The target is a MaoC-like domain-containing protein: MKFADLRAGMVITGGPLQVTEAEILEFARKFDPQWFHTDVQRAAEGRWGGLIASGWHTCALAMRMAVDAILHDSESFGSPGLGEVSWRVPVRPGDTLTLHARVQGARVSASRNDLGIVNWAWVVDNQHGETVLELDATSLFDLSGDS

The starting design is an 87-residue minibinder: SEVVRAFEASSGDITVTVEEFDDGSVRVRFENEDPDEDSPNGHIVFMMQLMMGAQLYDAMRADGDDEEIQRFLQEMLEELVARLESS

Co-folded model of the target and the binder:
Amino acid sequence: MKFADLRAGMVITGGPLQVTEAEILEFARKFDPQWFHTDVQRAAEGRWGGLIASGWHTCALAMRMAVDAILHDSESFGSPGLGEVSWRVPVRPGDTLTLHARVQGARVSASRNDLGIVNWAWVVDNQHGETVLELDATSLFDLSGDS
Amino acid sequence: SEVVRAFEASSGDITVTVEEFDDGSVRVRFENEDPDEDSPNGHIVFMMQLMMGAQLYDAMRADGDDEEIQRFLQEMLEELVARLESS
Repeated sequence: MKFADLRAGMVITGGPLQVTEAEILEFARKFDPQWFHTDVQRAAEGRWGGLIASGWHTCALAMRMAVDAILHDSESFGSPGLGEVSWRVPVRPGDTLTLHARVQGARVSASRNDLGIVNWAWVVDNQHGETVLELDATSLFDLSGDS
Repeated sequence: SEVVRAFEASSGDITVTVEEFDDGSVRVRFENEDPDEDSPNGHIVFMMQLMMGAQLYDAMRADGDDEEIQRFLQEMLEELVARLESS
């Protein structure tokens, strides 16, 4: 999507994206090899009652859905940060995730006419309507090519 | 859901609040008194904030005690502020 397509009150949907046990193990073995992300039998006997995805993997899944639905062919070039992020329900093998990105506001920077600023909230839900991840952030769009 | 643990740290203009809820969810909030909305290096800040949140989430999941979690929070926040001041 282009910056000009984004307006306050819009909700853009990303996904669905299914998460497999094999993907959870592959990510965690490389990047977050804690036992509750990599040891299926030990995770099943632990406090989580089963394998859960790394919190990092959950963020990567959210970003993948946002890229596919919104950012991949956009003027987006970065973010000055986020205000709040919550990891809620863990992601488990076989979960199907959906992203809902609500545009809170979109404006041209008061100090730079080639800079678009989007404030939005991202919510990732599983197949049961439970929130797995939510955040609010600001995204920056390079408008210098819009002439 | 009810908050069962909470942590706060400040460095420079940034305050970070971390809350753990009785259902195991974790919320991390960043307050910045004077954010640079125009920064072309903003993608580093966003990724560092996600890294902080994920590390804190994992520390709480590993049954990290309050002192350990407070130390991680303070150390990561100081690294974030150092990156912002050097850019």

The binder's third strand pairs with the target strand running from Gly83 to Trp87. Its first helix lies across the target's Ser79 to Leu82 loop and continues past Trp56 to Trp48, while acidic binder loops reach target Arg47, Arg107 and Arg112.

Every structure and every effect on binding described here comes from computation, not experiment. Each mutant is made from and compared with the reference, the best design so far, and all changes are in the binder.

## Mutant 1: positions 25 and 51

Ser25 to Gly in the third strand, with Met51 to Gln in the first helix, is predicted to be damaging. In the reference, Ser25 rests against target Arg88 and Met51 against target Trp56. The mutant cannot be placed reliably on the target, so contacts do not explain the loss, and the starting design stays.

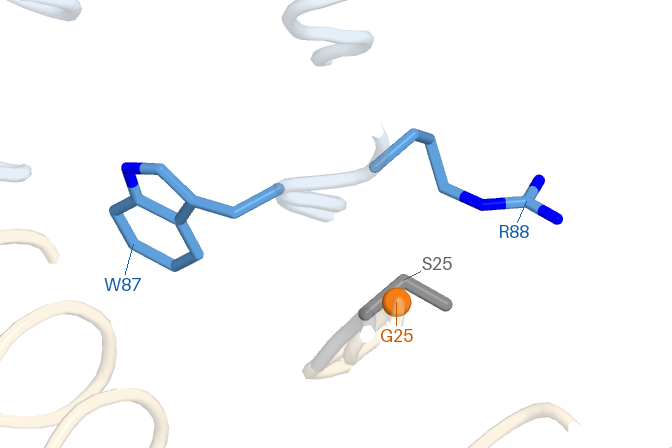
Ser25 to Gly near target Trp87 and Arg88, with the old side chain gray, the new one orange and target residues blue. Each close-up shows one of several predicted models, with close polar atoms joined by dashes; only those that persist from model to model count as bonds in the text.

## Mutant 2: positions 55 and 58

Gln55 to Tyr and Asp58 to Ser, both in the first helix, are predicted to be severely damaging. Gln55 normally lies on target Trp56, and Asp58 hydrogen-bonds to target Gln34 despite the nearby negative charge of Asp32. No dependable complex emerges. Serine may be too short for that bond, though neither change is isolated.

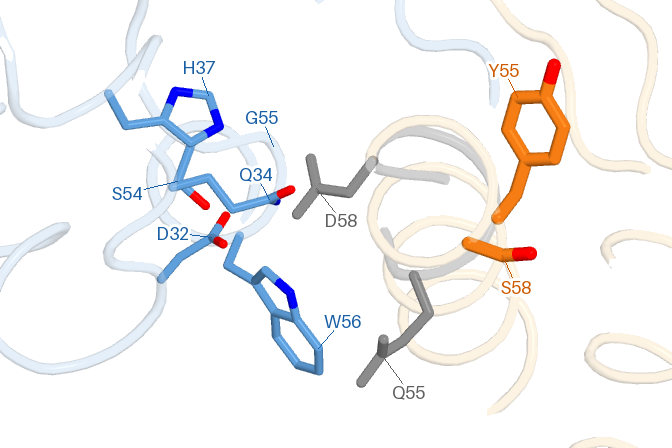
Gln55 to Tyr and Asp58 to Ser, overlaid on the reference pose near target Asp32, Gln34 and Trp56.

## Mutant 3: positions 54 and 57

For Ala54 to Asp with Tyr57 to Arg, the prediction is heavily damaging. These first-helix residues cover target Gly55, with Ala54 also touching Trp56 and Tyr57 touching Trp87. The mutant has no clear binding mode, plausibly because it brings two charges into a largely nonpolar patch.

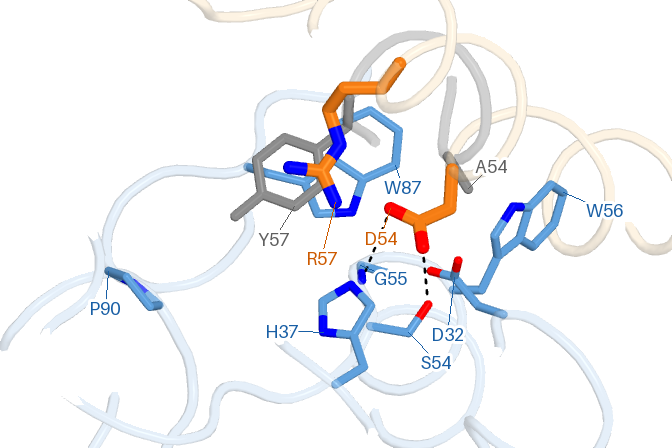
Ala54 to Asp and Tyr57 to Arg near target Gly55, Trp56 and Trp87.

## Mutant 4: positions 27 and 61

Combining Arg27 to Gly in the third strand with Arg61 to Ile in the first helix is predicted to be very damaging. The reference has Arg27 against target Ser86 and salt-bridged to Glu84, and Arg61 against target Trp48. The mutant's placement is uncertain. Glycine cannot make that bridge and may loosen the strand, but isoleucine could share the blame.

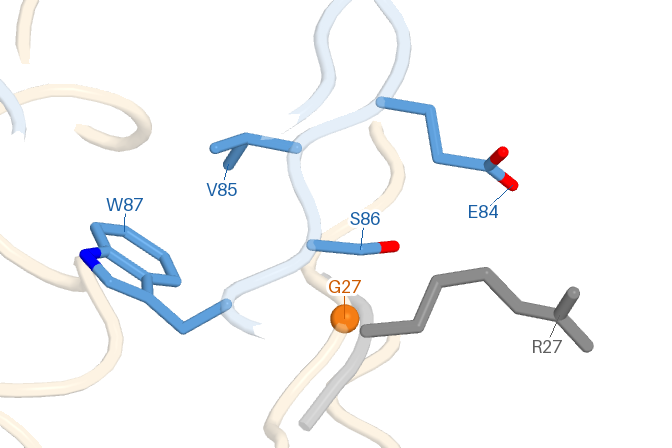
Arg27 to Gly, overlaid on the reference pose near target Glu84 and Ser86.

## Mutant 5: positions 42 and 61

Two first-helix changes, Gly42 to Gln and Arg61 to Ala, are predicted to be strongly damaging. Gly42 only grazes target Ser79, Pro80 and Gly81, where glutamine might crowd the loop, and alanine offers target Trp48 little surface. Without a reliable complex, both explanations remain tentative.

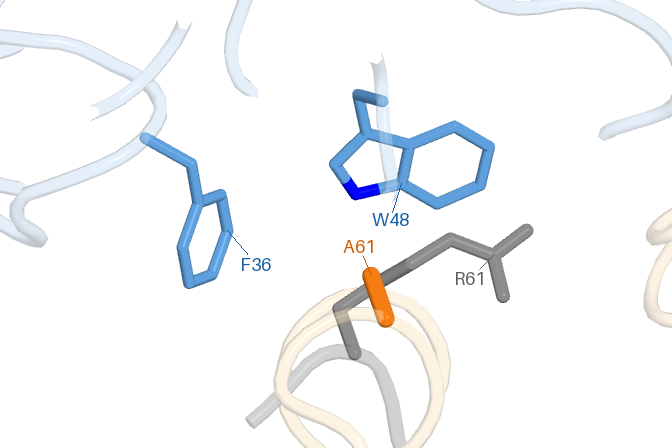
Arg61 to Ala near target Phe36 and Trp48.

## Mutant 6: positions 38 and 55

Asp38 to Glu in a loop, with Gln55 to Arg in the first helix, is predicted to be tolerated, leaving binding about the same. The longer Glu38 trades target Arg112 for a hydrogen bond to Ser109 and contact with Leu115 and Ile117. Arg55 lets go of target Trp56, while binder Tyr57 picks up target Trp48. Gains and losses may cancel, and neither change is kept.

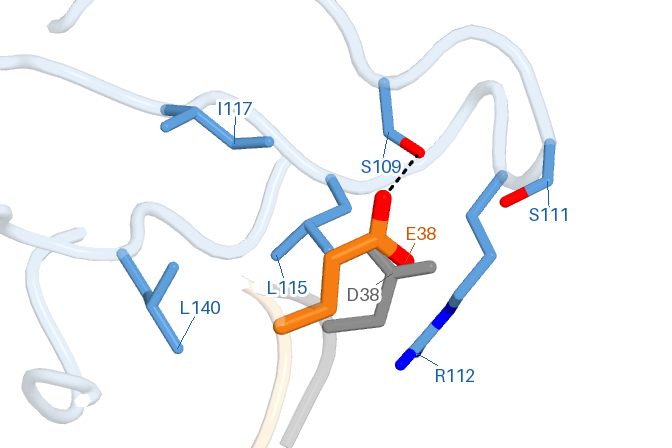
Asp38 to Glu among target Ser109, Arg112, Leu115 and Ile117.

## Mutant 7: positions 30 and 63

The pairing of Phe30 to Leu in the third strand and Asp63 to Tyr in a loop is predicted to be severely damaging. In the reference, Phe30 leans on target Leu82 and bonds through its backbone to Gly83, while Asp63 forms a salt bridge with target Arg47. No trustworthy complex results. The lost ring, the lost charge or both could be responsible.

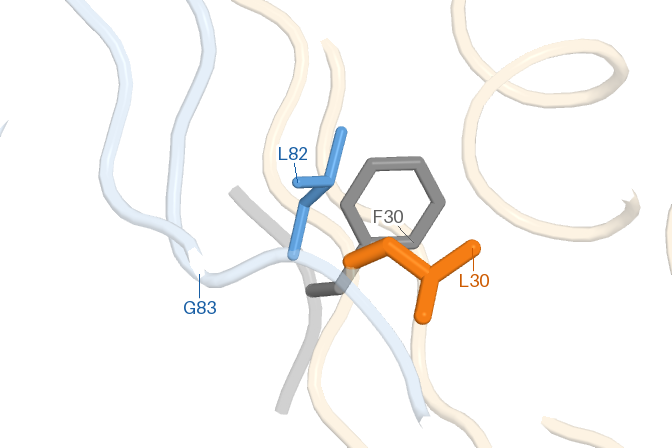
Phe30 to Leu beside target Leu82 and Gly83.

## Mutant 8: positions 46 and 61

In the first helix, Phe46 to Val and Arg61 to Asn are predicted to be tolerated, without clear gain. Valine keeps target Gly81 and Leu82 but misses Met63, Ser79 and Ala137. Asn61 still meets target Trp48, now joined by binder Tyr57, which may compensate. Binder Phe30 and Asp38 also lose target Leu82 and Arg112, respectively, so the contacts explain the neutral result poorly. The reference stands.

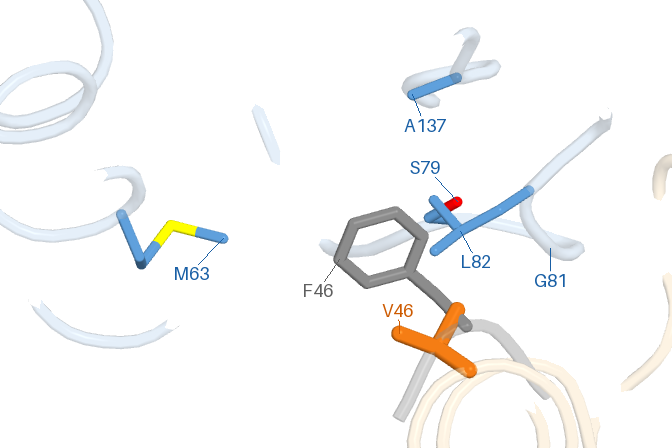
Phe46 to Val near target Met63, Ser79, Gly81, Leu82 and Ala137.

## Mutant 9: positions 61 and 85

Arg61 to Leu in the first helix, with Glu85 to Lys in the second, is predicted to be advantageous. Where arginine meets only target Trp48, leucine also reaches Phe36 and Ile52, a hydrophobic cluster suited to its nonpolar side chain. Binder position 85 makes no lasting contact before or after, so leucine is the likelier cause, though it is not tested alone. Both changes enter the reference.

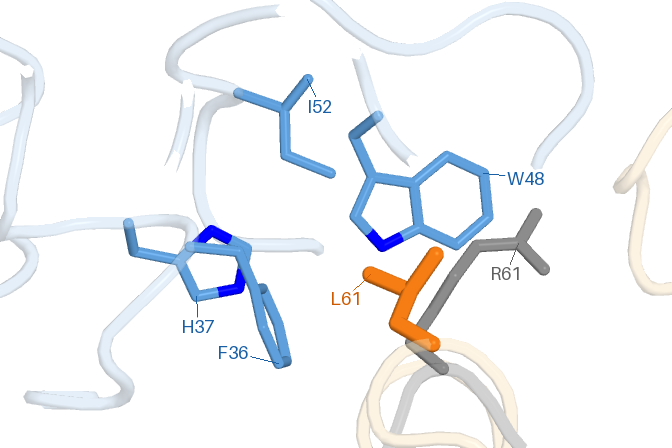
Arg61 to Leu among target Phe36, Trp48 and Ile52.

## Mutant 10: positions 54 and 58

Changing Ala54 to Ile and Asp58 to Ser in the first helix is predicted to be highly damaging. In the new reference, Ala54 sits against target Trp56 and Trp87, and Asp58 hydrogen-bonds to target Gln34 and His37. The mutant finds no convincing placement. Isoleucine may be too bulky here, and a second large loss involving Ser58 casts suspicion on that change too.

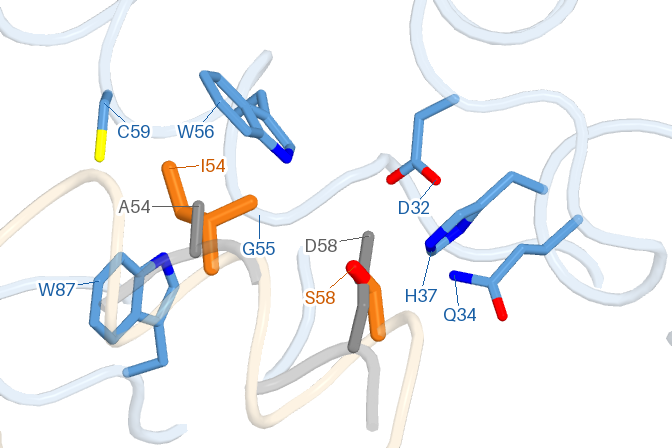
Ala54 to Ile and Asp58 to Ser, overlaid on the reference pose near target Gln34, His37, Trp56 and Trp87.

## Mutant 11: positions 25, 26 and 27

Three third-strand changes, Ser25 to Ile, Val26 to Ala and Arg27 to Leu, are predicted to be very damaging. The original residues touch target Arg88, pair with the Trp87 backbone and form the Glu84 salt bridge, respectively. The new arrangement is unresolved. Leucine cannot supply the charge, and alanine favors strands less than valine, so the pairing may suffer.

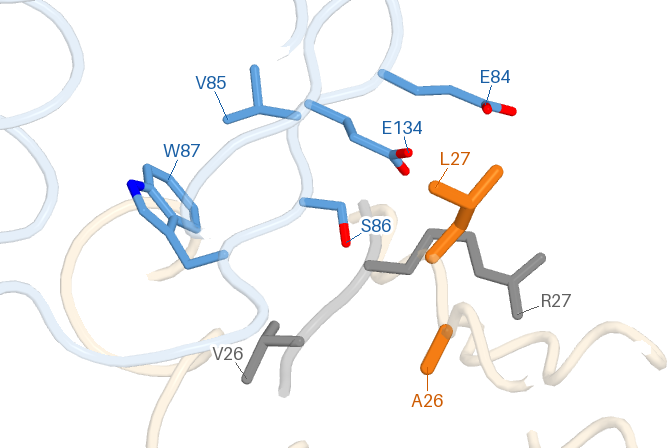
Val26 to Ala and Arg27 to Leu opposite the target strand from Glu84 to Trp87.

## Mutant 12: positions 26 and 61

Val26 to Gln in the third strand, with Leu61 to Met in the first helix, is predicted to be strongly damaging. Val26 bonds to target Trp87 through its backbone, so its side chain may matter by steadying the strand. Flexible methionine might also fit target Phe36, Trp48 and Ile52 less well. No reliable complex is available to separate these possibilities.

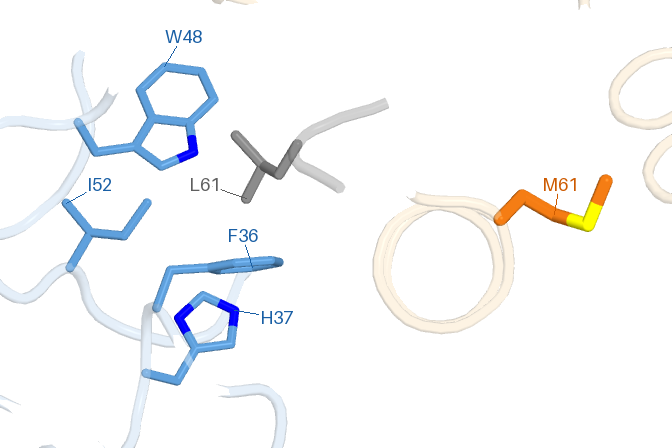
Leu61 to Met, overlaid on the reference pose near target Phe36, Trp48 and Ile52.

## Mutant 13: positions 43 and 55

The first-helix changes His43 to Asn and Gln55 to Tyr are predicted to be tolerated, with little net effect. Asn43 preserves the backbone hydrogen bond to target Ser79, while Tyr55 only brushes target Trp56. Binder Phe30 gains contact with target Gly83, and binder Arg27 loses its Glu84 bridge. Neither change is kept, but tolerance of Tyr55 points toward Ser58 as the problem in mutant 2.

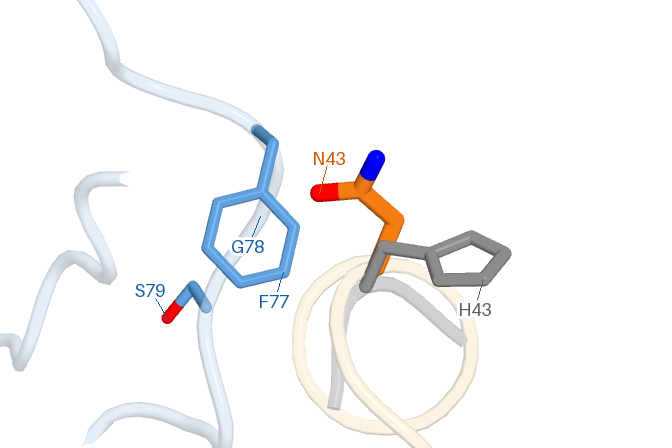
His43 to Asn near target Phe77, Gly78 and Ser79.

## Mutant 14: positions 25 and 59

For Ser25 to Gly in the third strand with Ala59 to Leu in the first helix, the prediction is advantageous. Glycine merely skims target Trp87 and Arg88, position 59 has no stable target contact either way, and binder Val45 loses target Pro80. These contacts do not explain the gain, although leucine might support the binder's own fold. Both changes are carried forward.

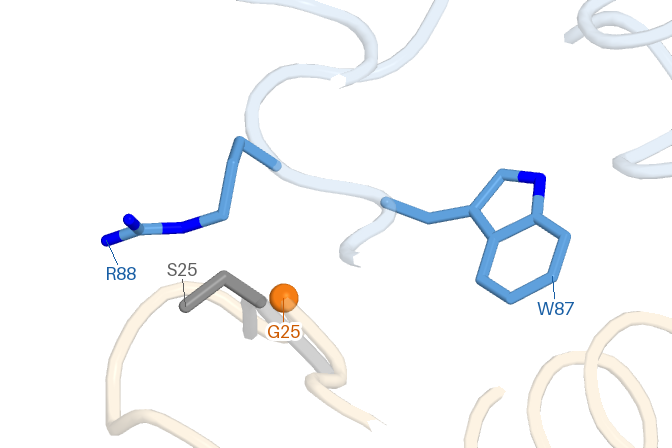
Ser25 to Gly beside target Trp87 and Arg88.

## Mutant 15: positions 6, 51 and 60

Ala6 to Ser in the first strand, with Met51 to Gln and Met60 to Ala in the first helix, is predicted to be damaging. Gln51 retains methionine's contact with target Trp56. Position 6 stays off the target, and position 60 gains only a faint touch on target Arg47. The loss may instead arise from weaker packing within the binder.

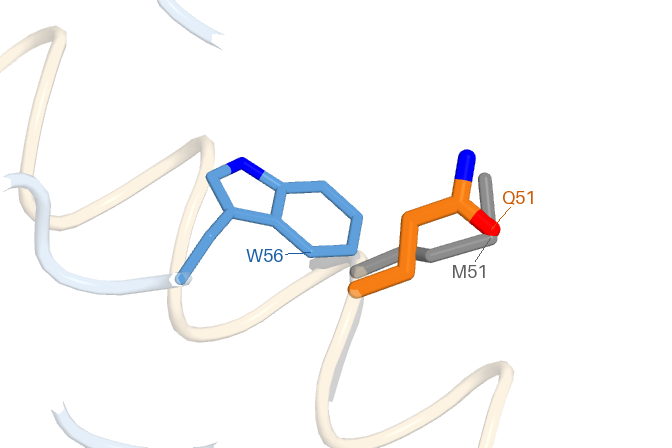
Met51 to Gln beside target Trp56.

## Mutant 16: positions 14, 51 and 83

Together, Ile14 to Val in the second strand, Met51 to Gln in the first helix and Arg83 to Leu in the second helix are predicted to be advantageous. Gln51 again rests on target Trp56, binder positions 14 and 83 make no steady contact, and binder Phe46 regains target Met63. Since Gln51 also appears in two damaging mutants, an indirect effect of the other changes is plausible. All three are kept.

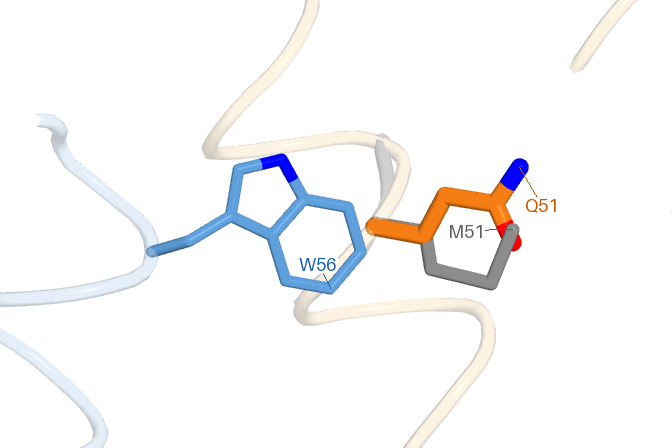
Met51 to Gln next to target Trp56.

## The resulting design

Mutant 16 is the best design overall, and its predicted binding is far better than at the start: SEVVRAFEASSGDVTVTVEEFDDGGVRVRFENEDPDEDSPNGHIVFMMQLQMGAQLYDLMLADGDDEEIQRFLQEMLEELVALLKSS

It carries Ile14 to Val, Ser25 to Gly, Met51 to Gln, Ala59 to Leu, Arg61 to Leu, Arg83 to Leu and Glu85 to Lys, and its interface is modelled with confidence.

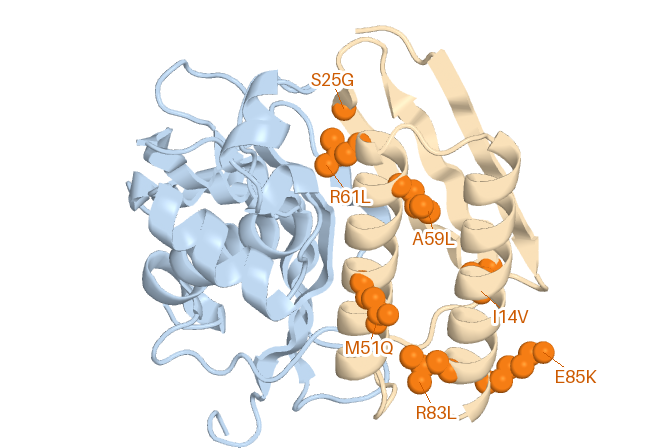
The final complex, with the target pale blue, the binder pale orange and side chains that differ from the start as orange spheres.

The predictions favor a binder strand whose Val26, Val28 and Phe30 pair with the backbone of target Trp87, Val85 and Gly83, with arginines at 27 and 29 facing target Glu84. In the loops, the favored design keeps acidic residues at 37, 38 and 63, opposite target Arg107, Arg112 and Arg47.

Along the first helix, Phe46, Gln49 and Leu50 cover target Leu82. Beyond them, the predictions favor a small residue at 54, an aromatic one at 57, a hydrogen-bonding aspartate at 58, and leucine at 61 against target Phe36, Trp48 and Ile52. Binder positions 38, 43, 46 and 55 show some freedom.

Because the changes come in groups, the warnings are inferences. The predictions argue against weakening the paired strand, enlarging Gly42, putting charge or bulk at 54, and giving up the Tyr57 ring or the carboxylates of Asp58 and Asp63.